How does a small helical protein settle onto a surface that is both greasy and highly charged? That was the problem posed by our target, a DUF5753 domain-containing protein from Actinomycetes, where hydrophobic side chains lay right beside a run of arginines. Every structure and outcome here was computed by predicting and comparing interfaces, and none was measured.

The target was this sequence: MPTKRAELDALLRFYEASQEDIDEIKTLAKGANQRGWWQACRGAVPRWFRRYVGLESAAVEIRTFETELIPGLLQTESYTTAIIEALNPELSGEERDRQVKVRAERQTRLLHGGQTRLLAVVSEGAIRRMVGGPEVMREQLRFLLEVRGPAKLEVQVIPNDAGAHPATGFPFVLLRFPNDVAPTLAHTESLTSAAYHDRQADVDTYTLTFDRLRAAALSPSASAALLEQVVSELESV

Our first working design was this 76-residue minibinder: SLRKLIRTARRIRDHPENFSSAEIHAVLNVGALMVDDDDEMDAAMDAVHGDPDRTIAEKVDALVAAVKDFLERYGH

Predicted structure:
């Protein structure tokens, strides 16, 4: 399929291309996408998600903490499908597939076309929750292992035995913008709402909490080893 | 804050050569998307993205107008 080859080629260029080549690709992509690609998806996703994707598209750094799920930006299509089916079993297959497509497009643009850093901390519970069954989960964890890179994407896992520290069950995202031309935002979700926190005191609290979560987490290399271990355990199931 | 963002937007309008495309994109998007009324947010996004012929100055003016209306209803 041309799309899969084009995605692989873009990923290889992203990690191996010179900085000059990356800058040229970014300039062309910005020209092509000045209209806000996610605006075309108004009927496919709710306004709160369009708001989030629009803000995310402008960020230079995304810090995310998840307790029960793989971060949305890092989900495979099969994993995302299983989550949407569980959260919204009343959606038609067509509506679900449109939502999955928007999430896949957002992932492609951030991983292949951007300079955005992504720092993810996930609880061990999230990598062990059998979303979609063993086959889907194994593919999801292998995807995390394949897309990691120290310059752009870092994934750390908080082990179940981390003790008394900030594994509170309150997932959140921090969005930071170029040269702080806009305030850093903290984003949280509940079943019925999403909130953005832009007060400096709130942002400082989330920032400190994220720093403490990273300190409680395994190193990136130890986290990868734990991911490999869980993949191996799923293969014996 | 939103007021600080508007001051930056006006600097962009007056001297866009002092800002990168990424910075301009961030100010316009955050400014429009942080409007808390959904219909006003959609209108602000249309002001920023809906007309490919708008200059950066015109986009900033449209954004500032949308945000001022919001601030006047809720602000002091």
């Amino acid at each position: 399929m041309p799309t899969k080859r084009a995605e692989l080629d873009a990923l290889l260029r992203f990690y191996e291309a010179s900085q000059e080549d990356i800058d040229e690709i970014k300039t062309l992509a910005k020209g092509a996408n000045q209209r806000g690609w996610w605006q075309a998806c108004r009927g496919a996703v709710p306004r709160w998600f369009r708001r989030y994707v629009g803000l995310e598209s402008a960020a230079v750094e995304i810090r995310t903490f998840e307790t029960e799920l793989i971060p949305g930006l890092l989900q495979t299509e099969s994993y995302t499908t299983a989550i949407i089916e569980a959260l919204n079993p009343e959606l038609s297959g067509e509506e679900r597939d449109r939502q999955v497509k928007v999430r896949a497009e957002r992932q492609t643009r951030l991983l292949h076309g951007g300079q955005t850093r992504l720092l993810a901390v996930v609880s061990e519970g999230a990598i062990r929750r059998m979303v979609g069954g063993p086959e889907v989960m194994r593919e999801q964890l292998r995807f995390l292992l394949e897309v990691r890179g120290p310059a752009k994407l870092e994934v750390q896992v908080i082990p179940n035995d981390a003790g008394a520290h900030p594994a509170t069950g309150f997932p959140f995202v921090l969005l930071r913008f170029p040269n702080d031309v806009a305030p850093t935002l903290a984003h949280t979700e509940s079943l019925t709402s999403a909130a953005y926190h832009d007060r400096q005191a709130d942002v400082d609290t989330y920032t400190l909490t994220f720093d403490r979560l990273r300190a409680a987490a395994l190193s990136p290399s130890a986290s990868a080893a734990l991911l490999e271990q869980v993949v191996s355990e799923l293969e014996s199931v | 804050s939103l007021r600080k963002l508007i001051r930056t937007a006006r600097r962009i309008r007056d001297h866009p050569e002092n800002f990168s495309s990424a910075e301009i994109h961030a100010v316009l998007n955050v400014g429009a998307l942080m409007v808390d009324d959904d219909d006003e947010m959609d209108a602000a996004m249309d002001a920023v993205h809906g007309d490919p012929d708008r200059t950066i100055a015109e986009k900033v003016d449209a954004l500032v107008a949308a945000v001022k209306d919001f601030l006047e209803r809720y602000g002091h």

The binder's second helix lay across the target's Trp38, Leu55 and the loop from Phe177 to Ala182, while its third helix faced the target's Arg42, Arg47, Arg50 and Arg51. A script chose the mutations, always applying them to the current working design.

The first candidate combined E23I, V35E and D42R, and its predicted affinity fell far below the working design's. In the second helix, Glu23 had hydrogen-bonded to the target's Asn179, and in the third, Asp42 had paired with the target's Arg47 and Arg50. Isoleucine cannot make that bond, and arginine would face like charges. Either could have hurt, but the candidate could not be placed reliably.

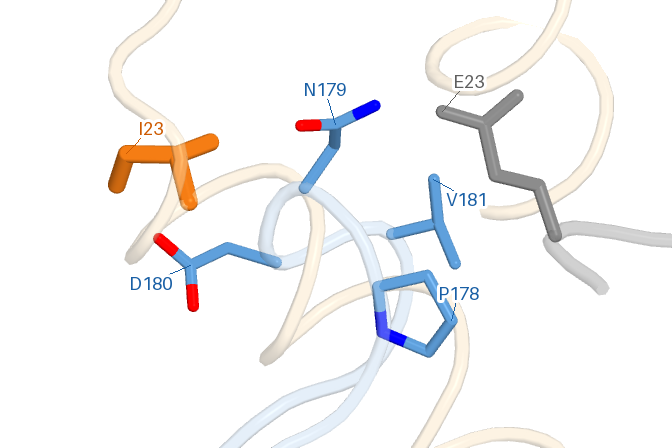
E23I, overlaid on the earlier pose near target Pro178, Asn179 and Val181, with the old side chain gray, the new one orange and target residues blue. The close-ups each come from a single predicted structure, whose polar contacts are dashed; the description keeps to bonds found in a majority of the models.

With N29Y, V30W and H49W, the binder was predicted to hold far less tightly. Val30, in the second helix, had nestled against the target's Leu55, Phe177 and Ala182. The binder now docked differently, with Trp30 on the target's Ala182 and Pro183, and Tyr29 on its Gly54 and Leu55. The original arrangement probably had no room for so much bulk.

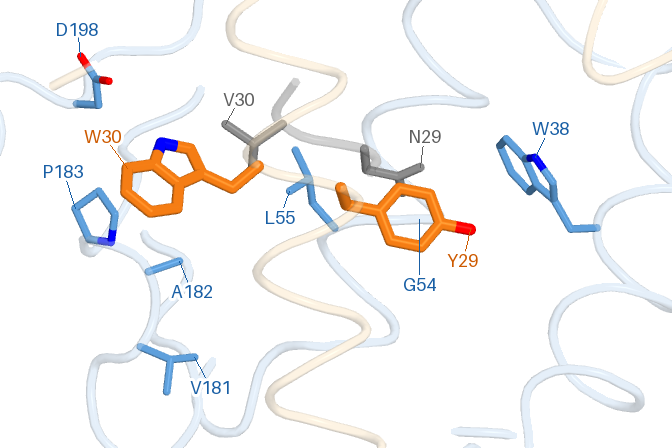
V30W and N29Y near target Gly54, Leu55, Ala182 and Pro183, with the old binder overlaid on the new pose.

In the modelled complex, T8Q with E40L was an affinity-enhancing change. Thr8, in the first helix, had only grazed the target's Val181, whereas the longer glutamine lay against it and hydrogen-bonded to its backbone. Position 40 made no lasting contact either way, so Gln8 offered the more obvious explanation, though it was not tested alone. Both mutations entered the working design.

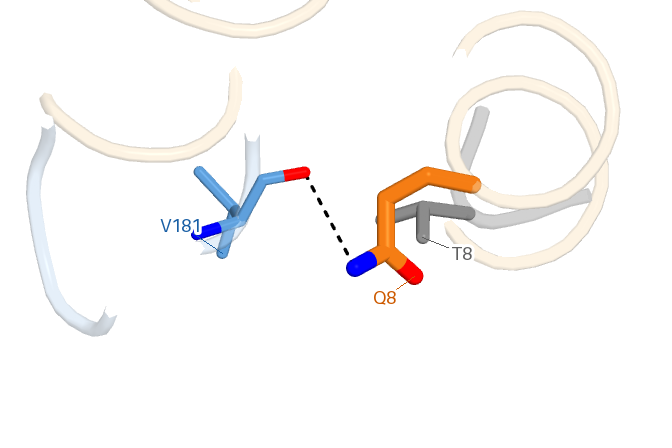
T8Q beside target Val181.

Q8T with M34L was classed by the prediction as affinity-reducing. Returning to threonine gave up that backbone hydrogen bond. At the end of the second helix, Met34 had spanned the target's Leu55, Leu185 and Tyr196, while the shorter, branched leucine reached only Leu185. Both losses may have mattered.

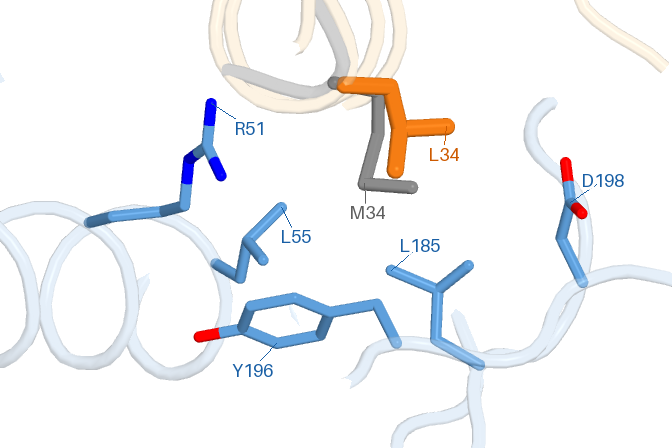
M34L among target Leu55, Leu185 and Tyr196.

For D37N, D38L and D39E, computed affinity dropped sharply. These aspartates sat where a loop entered the third helix, and Asp38 had formed a salt bridge with the target's Arg47. No dependable pose emerged, but removing two negative charges beside the target's arginines plausibly weakened the attraction.

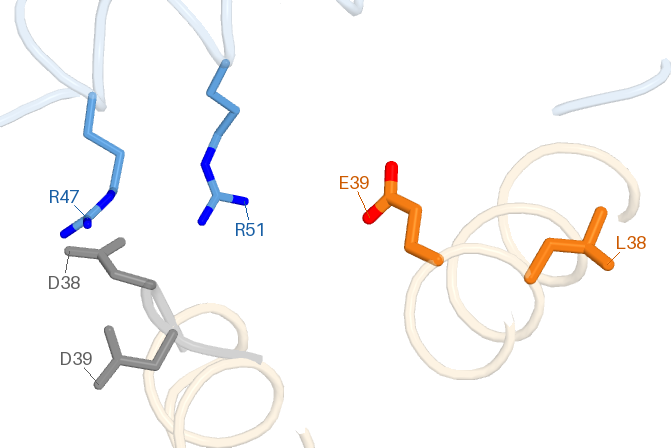
D38L and D39E, overlaid on the earlier pose near target Arg47 and Arg51.

With S1G, A26L and L33A, the modelled binder appeared to bind much less tightly, and its placement became uncertain. In the second helix, Leu33 had touched the target's Trp38, Arg51, Gly54 and Leu55, and Ala26 had fitted against its Phe177 and Pro178. The mutations may have left a hollow at one spot and crowded the other.

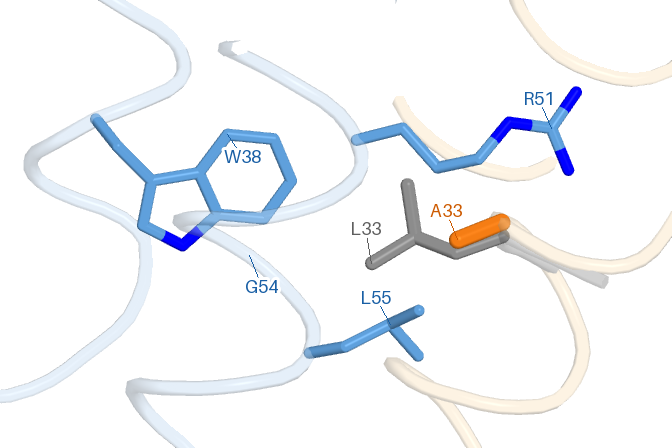
L33A, overlaid on the earlier pose among target Trp38, Arg51, Gly54 and Leu55.

Together, A22T, V30L and V35A were a strongly affinity-reducing change in the prediction. Leucine may have outgrown Val30's niche between the target's Leu55 and Phe177. The binder's Val35 had bonded to the target's Arg51 through its backbone, which alanine also offers. Without a trustworthy pose, the cause stayed open.

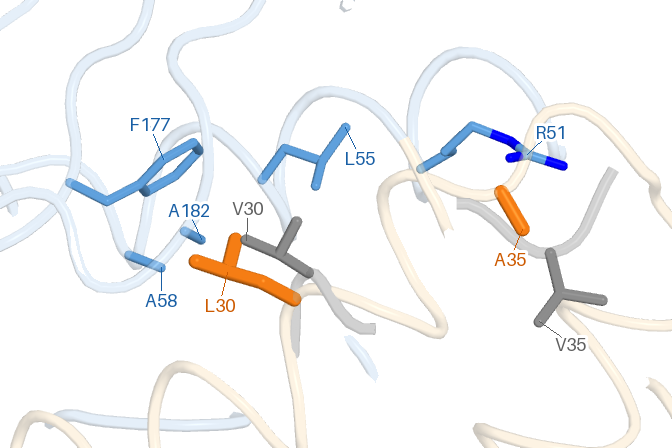
V30L and V35A, overlaid on the earlier pose near target Arg51, Leu55, Phe177 and Ala182.

The candidate carrying R10E, H25Y and H49M was predicted to be affinity-enhancing. Early in the second helix, His25 had rested on the target's Arg35 and Ala58. Tyrosine kept the Ala58 contact and hydrogen-bonded to the target's Ser57, while Met49, in the third helix, settled against Arg35. Position 10 stayed out of the interface. Either new contact could have helped, and all three mutations were carried forward.

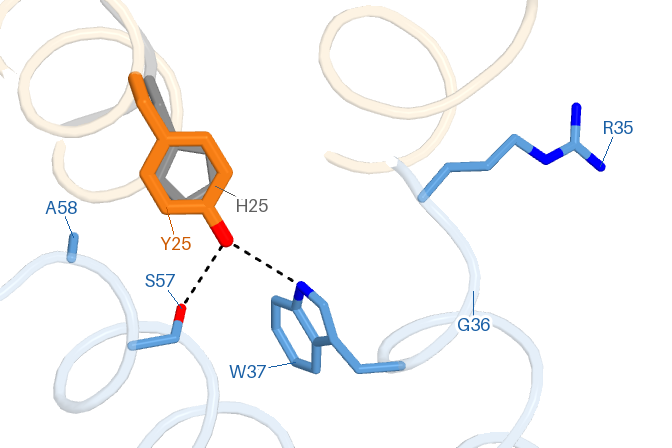
H25Y near target Arg35, Ser57 and Ala58.

After F19L, A26I and M41G, predicted affinity was greatly diminished. Ile26 touched more of the target than alanine had, adding Ala58 and Val181, but the binder's Glu23 lost its packing on the target's Pro178 and Asn179. Gly41 also gave up methionine's packing on the target's Arg47 and Arg51, and may have loosened the third helix. Extra contact at one position can come with losses elsewhere.

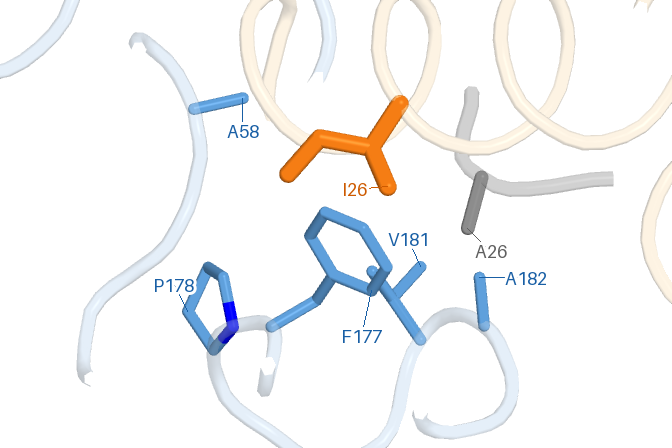
A26I among target Ala58, Phe177, Pro178 and Val181.

With Q8T, Y25F and M49F, the binder was expected to bind about as tightly as before. It lost hydrogen bonds to the target's Val181 and Ser57, but Phe25 found the target's Lys30 and Gln34, and the binder's Asn29 bonded to that same glutamine. These gains may have offset the losses. The working design stayed unchanged.

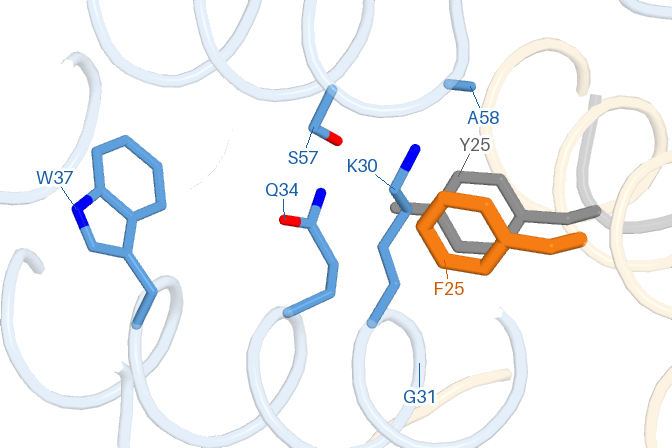
Y25F near target Lys30, Gln34, Ser57 and Ala58.

For the modelled complex, F19Y, A26K and M45F amounted to a large reduction in affinity, with no convincing placement. Lysine brought a long, charged chain where Ala26 had met the target's nonpolar Phe177 and Pro178, which looked like a poor match. A rigid ring replacing the binder's Met45, which had lain on the target's Trp38, may also have contributed.

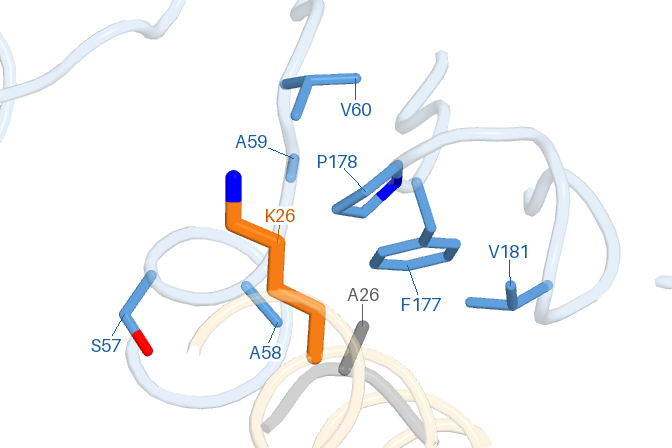
A26K, overlaid on the earlier pose near target Ala58, Phe177 and Pro178.

A22D with N29T was classed as roughly neutral for predicted affinity. From the second helix, Asp22 gained a salt bridge to the target's Arg35, and Thr29 met its Trp38 and Ala58. Meanwhile the binder's Met34 left the target's Leu55, and Val35 lost its backbone bond to the target's Arg51. The trade seemed about even, and the pair was not adopted.

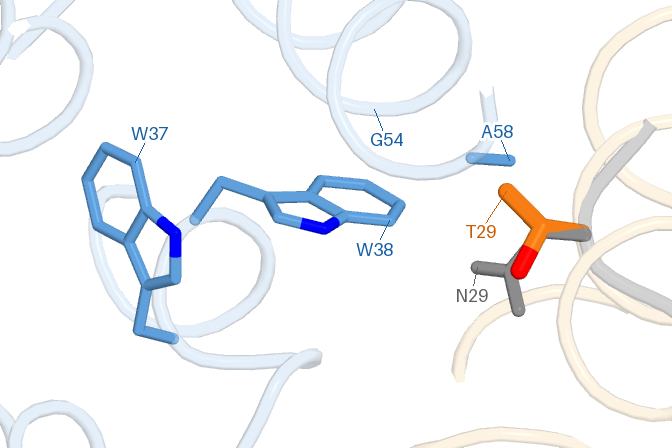
N29T near target Trp38, Gly54 and Ala58.

For D14A, L33H and M34D, computed affinity fell far below the working design's. Two hydrophobic residues ending the second helix had become polar. His33 touched the target's Leu55 and Tyr196 but no longer its Trp38, Arg51 or Gly54, and Asp34 sat close to the target's Asp198. Lost packing and charge repulsion were the likely costs.

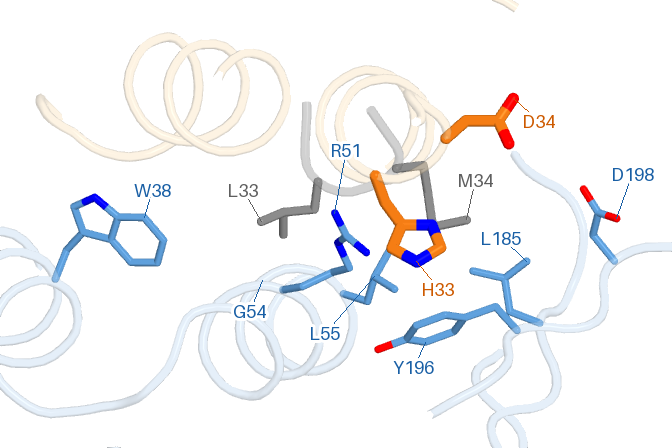
L33H and M34D among target Trp38, Leu55, Tyr196 and Asp198.

With E23Y, V27L and M34V, the binder was predicted to grip far more weakly. In a shifted pose, Leu27 still met the target's Val181, but Tyr23 kept only the target's Pro178, without glutamate's hydrogen bond to Asn179. Val34 made no stable contact, presumably being too short to reach the strands that methionine had touched.

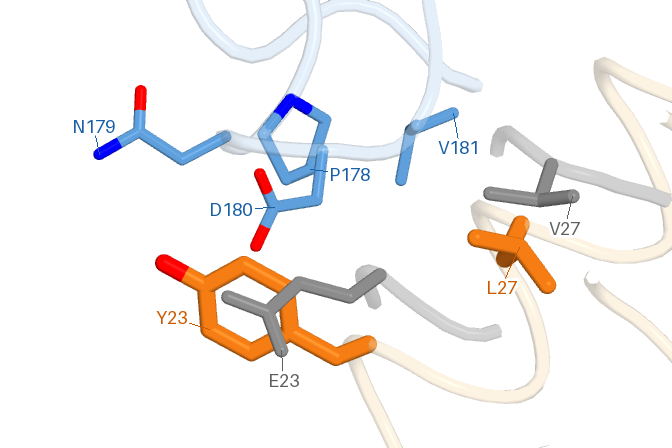
E23Y and V27L beside target Pro178, Asn179 and Val181.

In the prediction, A26R, D46E and D51A made a strongly affinity-reducing set. Glu46 preserved the salt bridge to the target's Arg42, and position 51 remained clear of the target. Arg26, however, left the target's Phe177 and Pro178 for Val181, and the binder's Leu5 and Gln8 lost contacts with that loop. Crowding at position 26 was again a reasonable suspect.

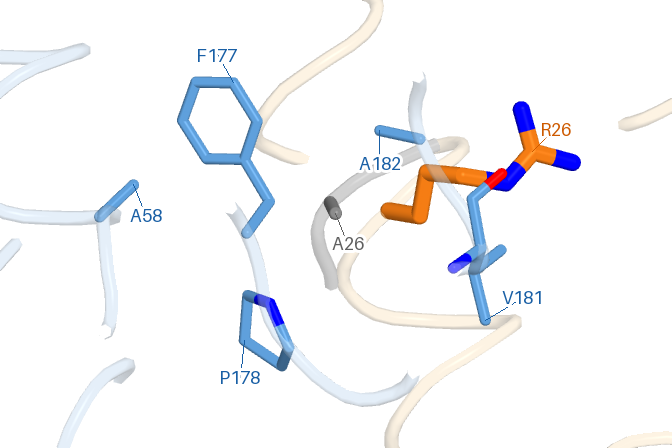
A26R near target Phe177, Pro178 and Val181.

The combination of A22D, N29T and M41Q was classed as enhancing predicted affinity. Asp22 again paired with the target's Arg35, and Thr29 touched its Ala58. Since those two mutations had been about neutral, M41Q made the difference in this setting. Yet Gln41, in the third helix, only brushed the target's Arg47 and Arg51, where methionine had packed, so its contacts did not explain the gain. Perhaps a polar amide suited those charged surroundings. All three joined the working design.

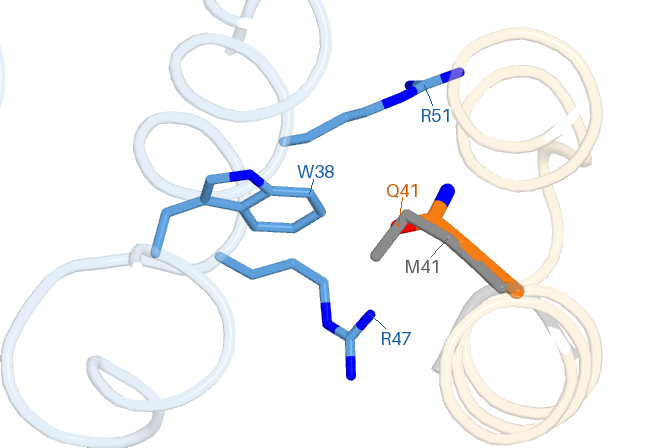
M41Q near target Trp38, Arg47 and Arg51.

After L5F, D22G and L33F, predicted affinity declined steeply. In the first helix, Phe5 lost leucine's hold on the target's Ala182 and Pro183. In the second, Gly22 surrendered the salt bridge, and Phe33 no longer met the target's Trp38. The binder shifted, possibly to accommodate the broader rings.

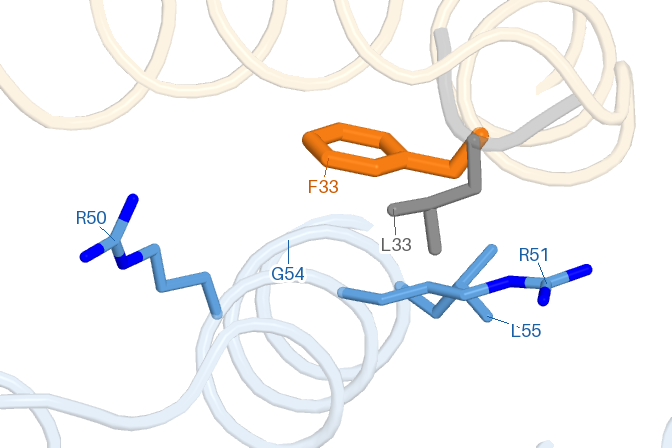
L33F near target Arg51, Gly54 and Leu55, with the old binder overlaid on the new pose.

With S1L, F19M and E23V, the modelled binder appeared to bind far less tightly. Leu1, at its amino terminus, gained the target's Pro183, Leu185 and Asp198, while Met19 stayed away from the interface. Val23 kept glutamate's packing partners but could not hydrogen-bond to the target's Asn179. The pose moved, Gln8 lost its bond too, and these losses may have outweighed the new packing.

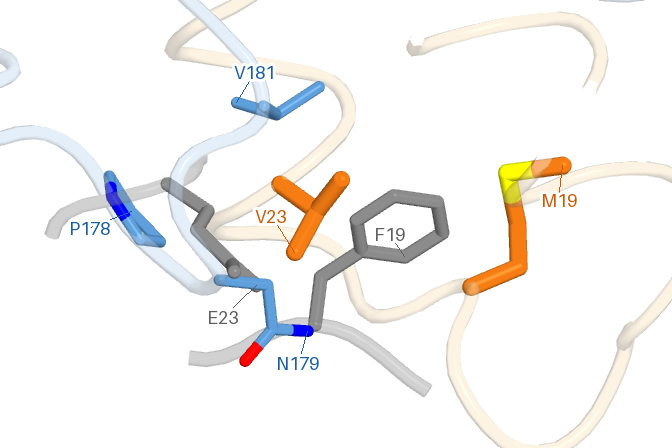
E23V and F19M with target Pro178, Asn179 and Val181, the old binder overlaid on the new pose.

The best design overall was therefore the one completed by A22D, N29T and M41Q, which also carried T8Q, E40L, R10E, H25Y and H49M. It was predicted, with a confident interface, to bind far better than the start.

Its sequence was: SLRKLIRQAERIRDHPENFSSDEIYAVLTVGALMVDDDDLQDAAMDAVMGDPDRTIAEKVDALVAAVKDFLERYGH

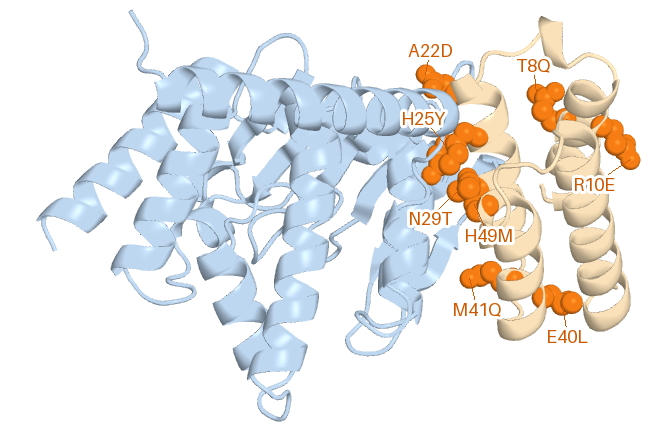
The final complex, with the target pale blue, the binder pale orange and side chains that differ from the start as orange spheres.

So what did this target want? The predictions favored a closely fitted hydrophobic face on the binder's second helix: small Ala26 against the target's Phe177 and Pro178, compact Val30 and aliphatic Leu33 around its Leu55, and long, flexible Met34 reaching its Leu185 and Tyr196. The binder's Leu5 and Val27 extended that face along the target's loop.

Around it, they favored hydrogen bonds, from the binder's Gln8, Glu23 and Tyr25 to the target's Val181 backbone, Asn179 and Ser57, although positions 8 and 25 allowed some trading. They also favored aspartates at binder positions 22, 36, 38, 42 and 46 facing the target's arginines, with glutamine preferred over methionine at 41.

Because the mutations came in groups, the warnings remained inferences. The predictions argued against enlarging binder positions 26 or 30, reshaping Leu33, shortening or charging Met34, making position 23 hydrophobic, and stripping negative charge from the residues that paired with the target's arginines.